User: The target is a SWIM-type domain-containing protein from a Candidatus Aenigmatarchaeota archaeon.

Target sequence: MVSKKVKEKGLEIFKEGKVKKEFETSRRIHFSVVGETETHFVIYDKQTKKFDCDCTYMTLHRKICSHALAAKYFLEKSKEKPL

Starting nanobody, numbered sequentially: QVQLQESGGGLVQAGGSLRLSCAASGRTSSIYMMGWFRQAPGTEREFVAAILIRDGEPYYADSVKGRFTISIDKAKNTVYLQMNSLKPEDTAVYYCAATTRDSSRRIEFYWGQGTQVTVSS

All structures and binding outcomes here are computed predictions, not measurements.

The first trial is R101E, in the binder's CDR3. R101 forms a salt bridge with target D45 but sits near target R27 and R28. Keep, cut, or indifferent?

Model: Keep; predicted binding improves. E101 bridges to both arginines, which probably outweighs its new repulsion with D45. Elsewhere, binder Y32 gains a hydrogen bond to target H30, while binder R106 loses its bridge to target D52. This becomes the template, the best design so far.

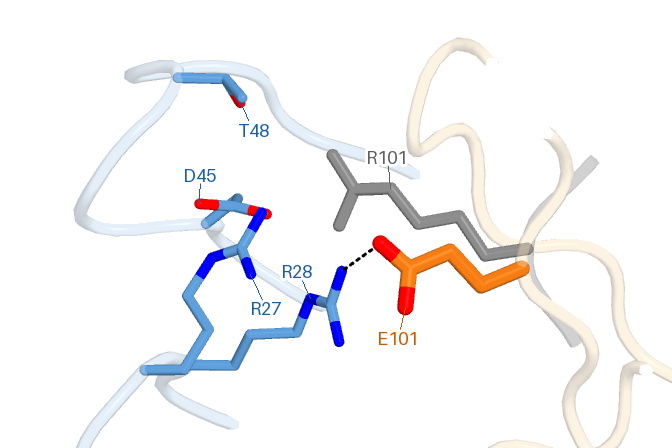
R101E beside target R27, R28 and D45, with the old side chain gray, the new one orange and target residues blue. Here and below, any dashes link polar atoms that lie close in one sampled model; the discussion ignores those that don't recur across predictions.

User: Do Y32H, L52Y, Y59F and T99A make the binder stickier? Y32 touches target R28 and H30, L52 meets T25, Y59 rests against F23 and T25, and T99 grazes I43.

Model: No, it is predicted to be less sticky. H32 keeps R28 but loses H30, including the hydrogen bond, while the other three keep their partners. That loss may matter, but no replacement is isolated here.

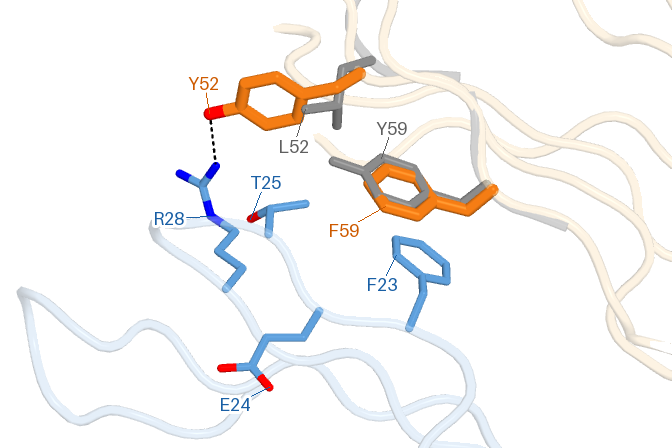
Y59F and L52Y with target F23, E24, T25 and R28.

User: Identify the impact of Y59F alone, where the CDR2 tyrosine lies against target F23 and T25.

Model: Predicted binding strength is essentially unaffected, so the template stays. F59 keeps both contacts, suggesting that the hydroxyl contributes little.

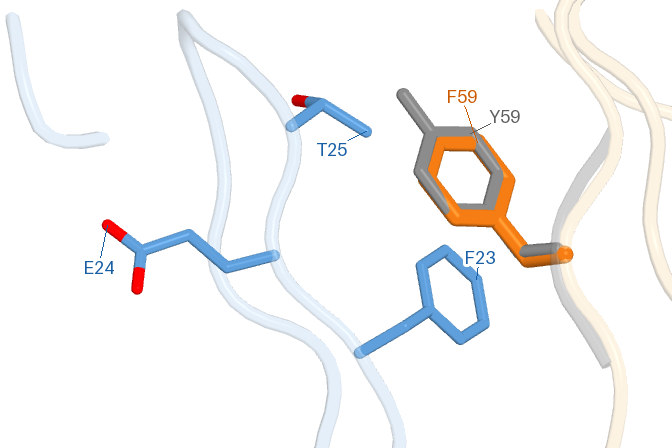
Y59F with target F23, E24 and T25.

User: Does L52I give the target a stronger partner? This CDR2 leucine touches target T25.

Model: Yes, a stronger one in the predictions, and the new template. I52 still meets T25. Binder R106 regains its bridge to target D52, while binder E101 moves away from target R27 and D45. Isoleucine's earlier branching may settle the loops differently, though the local contact doesn't explain the gain.

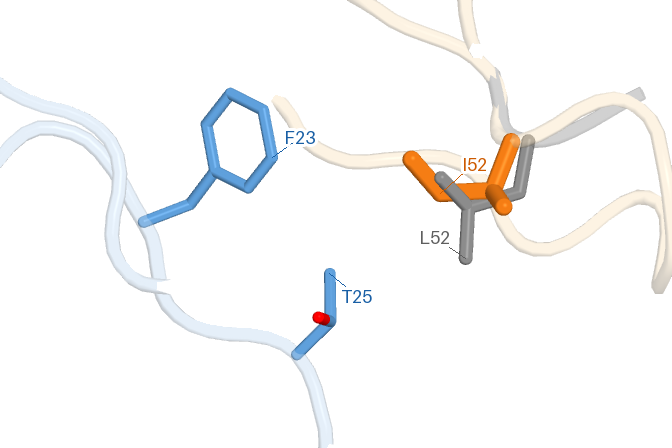
L52I with target F23 and T25.

User: What's the likely effect of S103R, R105H, I107L and E108Y in CDR3? S103 and E108 have no stable partners. R105 touches target R27 and T48, and I107 touches R28 and D52, with a backbone hydrogen bond to D52.

Model: Likely a gain in predicted binding, and all four enter the template. Y108 lies against target R62 and hydrogen-bonds to it. L107 keeps the old contacts and adds I43. H105 keeps its partners without the like-charge repulsion from R27, and R103 has none. Fuller packing and less repulsion plausibly help, but the credit belongs to the group.

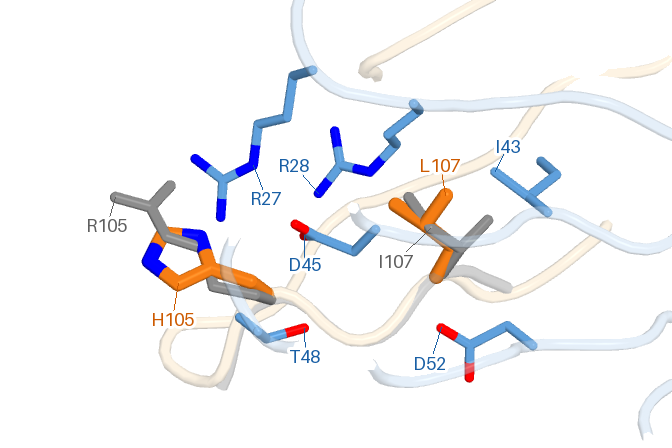
R105H and I107L with target R27, R28, I43, T48 and D52.

User: Give me a call on I53W, at a CDR2 position with no lasting target contact.

Model: Indifferent; predicted binding is flat. Even the large tryptophan finds no partner, so the template keeps I53.

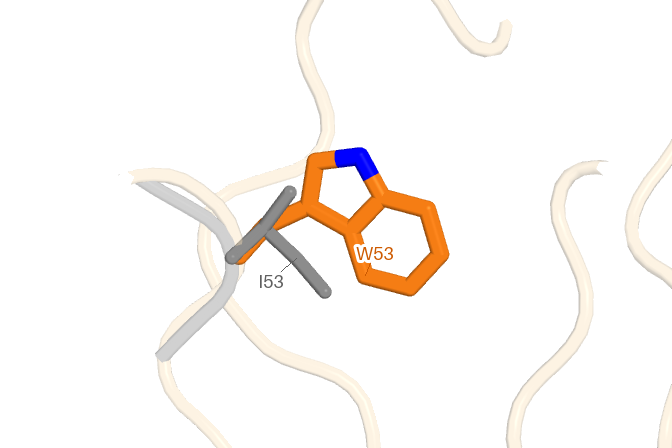
I53W, with no target residue near enough to draw.

User: Does S30G make it stickier? This CDR1 serine has no regular contact with the target.

Model: No, it is modelled as about equally sticky. Glycine doesn't engage the target either, and is not adopted.

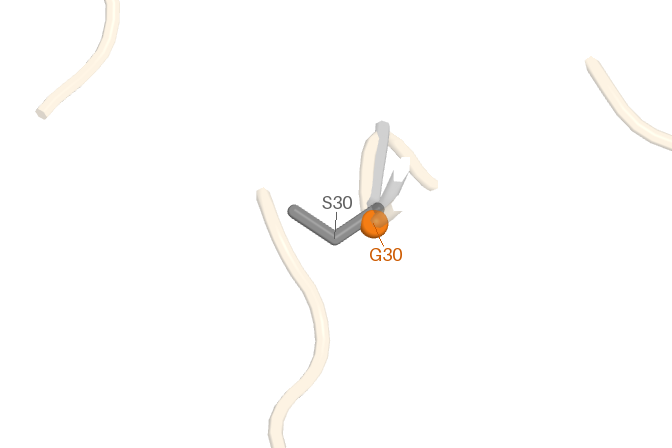
S30G, with no target residue close enough to show.

User: Identify the impact of Y59H, again at the tyrosine touching target F23 and T25.

Model: Computed binding strength hardly changes, and Y59 stays. The smaller ring keeps F23 but loses T25, so that second contact seems dispensable.

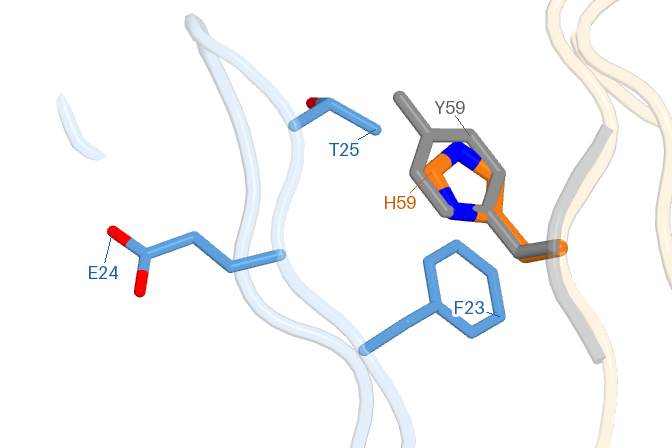
Y59H with target F23, E24 and T25.

User: Does I31L make a stronger partner? I31, in CDR1, has no steady hold on the target.

Model: No, an equivalent one by prediction. Leucine also stays clear of the target, and the template is unchanged.

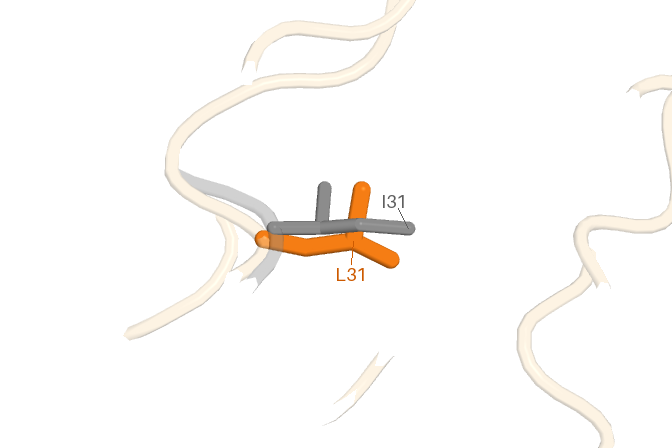
I31L, with no target residue within drawing range.

User: What's the likely effect of A50Y, L107M, Y108W and F109Y? A50 touches target F23, L107 meets R28, I43 and D52, Y108 holds R62, and F109 nestles against F41, I43, C53 and D54.

Model: Likely a large loss in predicted binding, with the binder docking differently. W108 and Y109 have no stable contacts, Y50 meets F41 instead of F23, and M107 moves onto the patch F109 occupied. The added bulk may not fit the original arrangement, though no single replacement can be blamed.

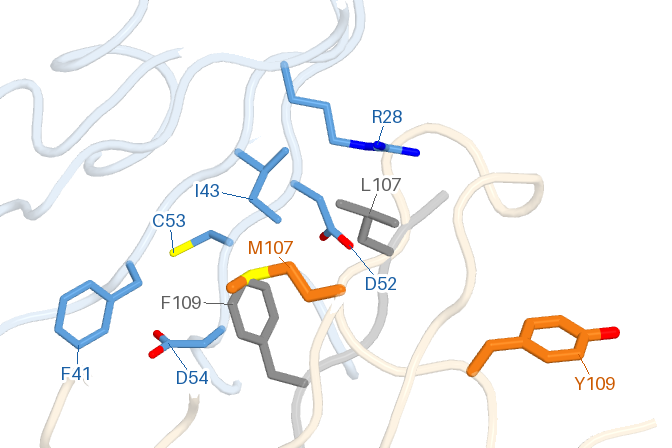
L107M and F109Y with target R28, F41, I43, D52, C53 and D54.

User: Keep, cut, or indifferent on A50M, T99S, E101Y and Y108R? A50 meets target F23, T99 brushes I43, E101 bridges to R28, and Y108 hydrogen-bonds to R62.

Model: Cut; predicted binding worsens. Y101 only skims R28, and R108 puts positive charge beside R62. M50 adds F41, S99 still brushes I43, and binder D102 picks up a bridge to R62. Losing the original pairings with both target arginines probably outweighs those additions.

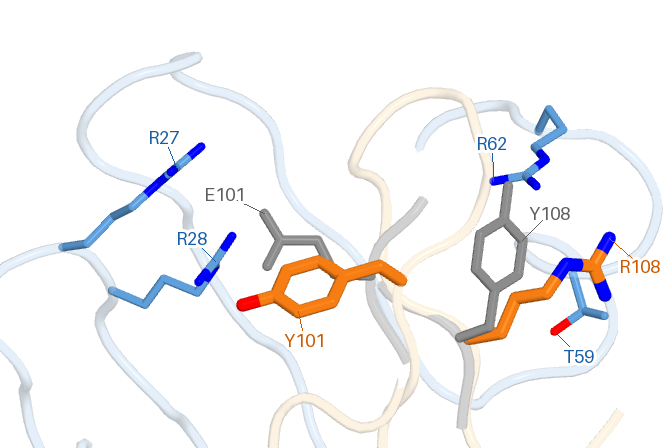
Y108R and E101Y with target R27, R28 and R62.

User: Do M33L, R106Y, L107M and Y108F make it stickier? M33 lightly touches target F23 and H30. R106 bridges to D52, near the positive K50 and R62. L107 contacts R28, I43 and D52, and Y108 bonds to R62.

Model: No, less sticky in the model, so the template stands. L33 rests on F23 and M107 keeps leucine's contacts. Y106 touches R62 but cannot form the D52 salt bridge, and F108, lacking a hydroxyl, scarcely reaches R62. Those polar losses are plausible causes, as is binder R45 and F109 losing contact with target F41.

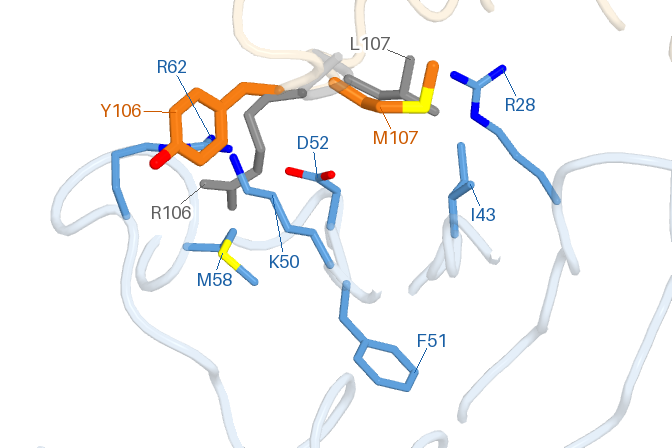
L107M and R106Y with target R28, I43, K50, D52 and R62.

User: Identify the impact of Y59S, E101D, L107F and Y108F. Y59 touches target F23 and T25, E101 pairs with R28, L107 meets R28, I43 and D52, and Y108 engages R62.

Model: Predicted binding strength falls sharply, and none is kept. D101 and F107 retain their partners, but S59 holds only F23 and F108 loses R62. Removing the ring at 59 and the hydroxyl at 108 may contribute, though the contacts don't fully explain so large a drop.

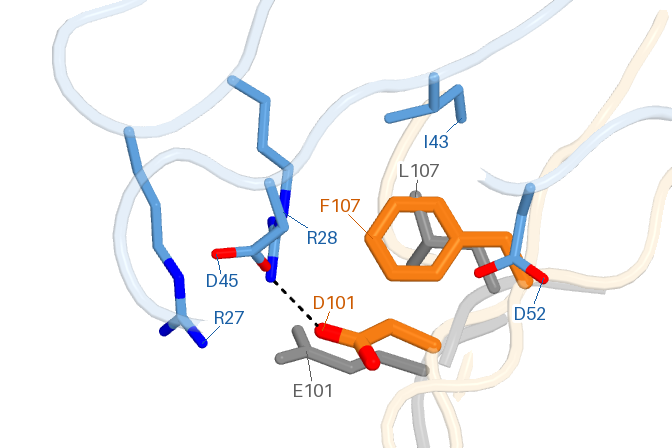
L107F and E101D with target R27, R28, I43, D45 and D52.

User: Does F109R alone make a stronger partner? F109 sits against target F41, I43, C53 and D54.

Model: No, a far weaker one is predicted. R109 makes no stable contact and the binder shifts, breaking the links from binder Y32 to target H30 and binder E101 to target R28. The patch is largely nonpolar despite D54, so it probably suits a phenyl ring much better than a charged side chain. F109 stays.

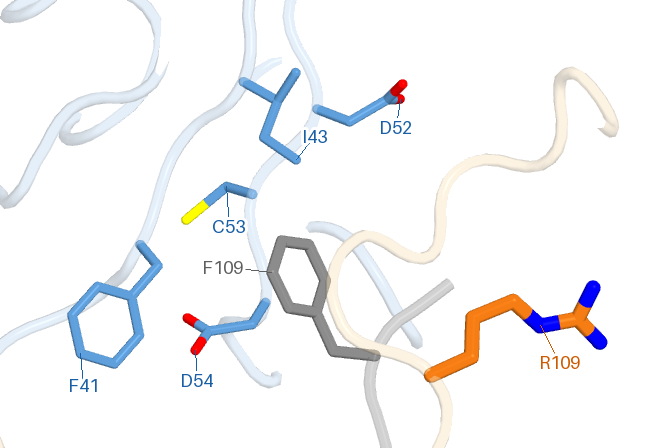
F109R with target F41, I43, D52, C53 and D54.

User: What's the likely effect of Y32F, Y59F, Y108H and F109G? Y32 touches target R28 and bonds to H30, Y59 meets F23 and T25, Y108 holds R62, and F109 covers the F41 and I43 patch.

Model: Likely a large loss in predicted binding, leaving the template as it is. F32 loses H30, and H108 and G109 both disengage. F59 keeps its contacts and was neutral earlier, so suspicion falls on the other three, including the removal of the ring at 109.

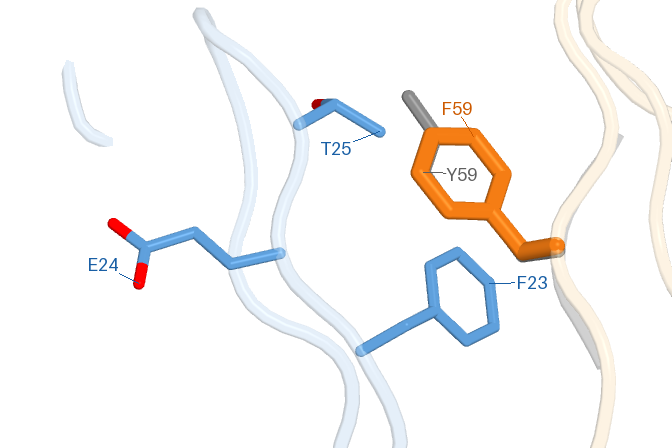
Y59F with target F23, E24 and T25.

User: Give me a call on Y59G, E101D, Y108A and F109L. The old residues meet target F23 and T25, R28, R62, and the F41 and I43 patch, respectively.

Model: Cut; predicted binding is far worse. The model finds no reliable docking arrangement, so new contacts can't be described. Removing three aromatic rings together plausibly leaves too little to seat the binder.

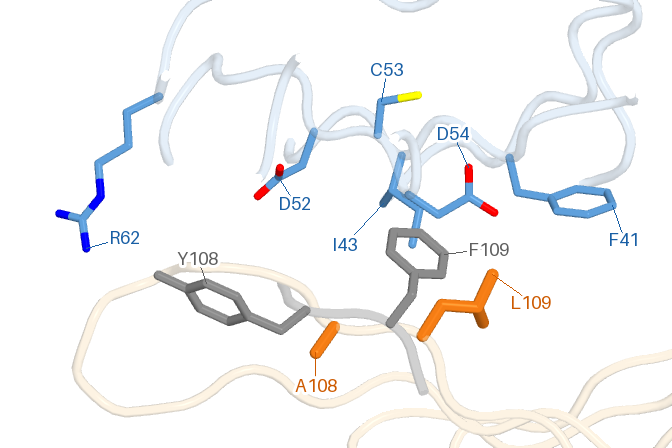
F109L and Y108A with target F41, I43, D52, C53, D54 and R62.

User: Which design is best overall, and what does this target want?

Model: The best carries L52I, R101E, S103R, R105H, I107L and E108Y. It is predicted to bind far better than the start, with a confidently modelled interface.

Final sequence: QVQLQESGGGLVQAGGSLRLSCAASGRTSSIYMMGWFRQAPGTEREFVAAIIIRDGEPYYADSVKGRFTISIDKAKNTVYLQMNSLKPEDTAVYYCAATTEDRSHRLYFYWGQGTQVTVSS

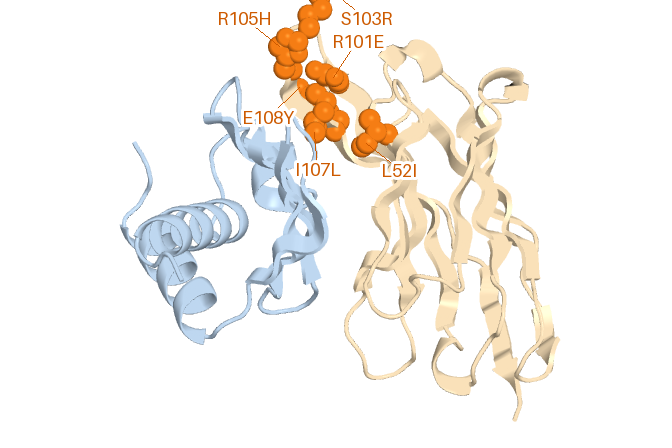
The final complex, with the target pale blue, the binder pale orange and side chains that differ from the start as orange spheres.

The predictions favor a CDR3 that combines nonpolar packing with matched charges. Binder F109 covers target F41 and I43, and every design replacing it fares far worse. Binder framework residues F37, R45 and W111 also surround F41, though they are untested. Glutamate at binder 101 suits target R28, and isoleucine beats leucine at 52, beside T25.

With less certainty, since they change only in groups, the predictions favor binder Y108 for target R62, R106 for D52, L107 for I43, H105 beside R27, and Y32 for H30. Binder 59 accepts tyrosine, phenylalanine or histidine against target F23, while the replacements at 30, 31 and 53 make little difference.

They argue against arginine at 101 or 109, against losing the hydrogen-bonding tyrosines at 32 and 108, and against stripping aromatic rings from the interface.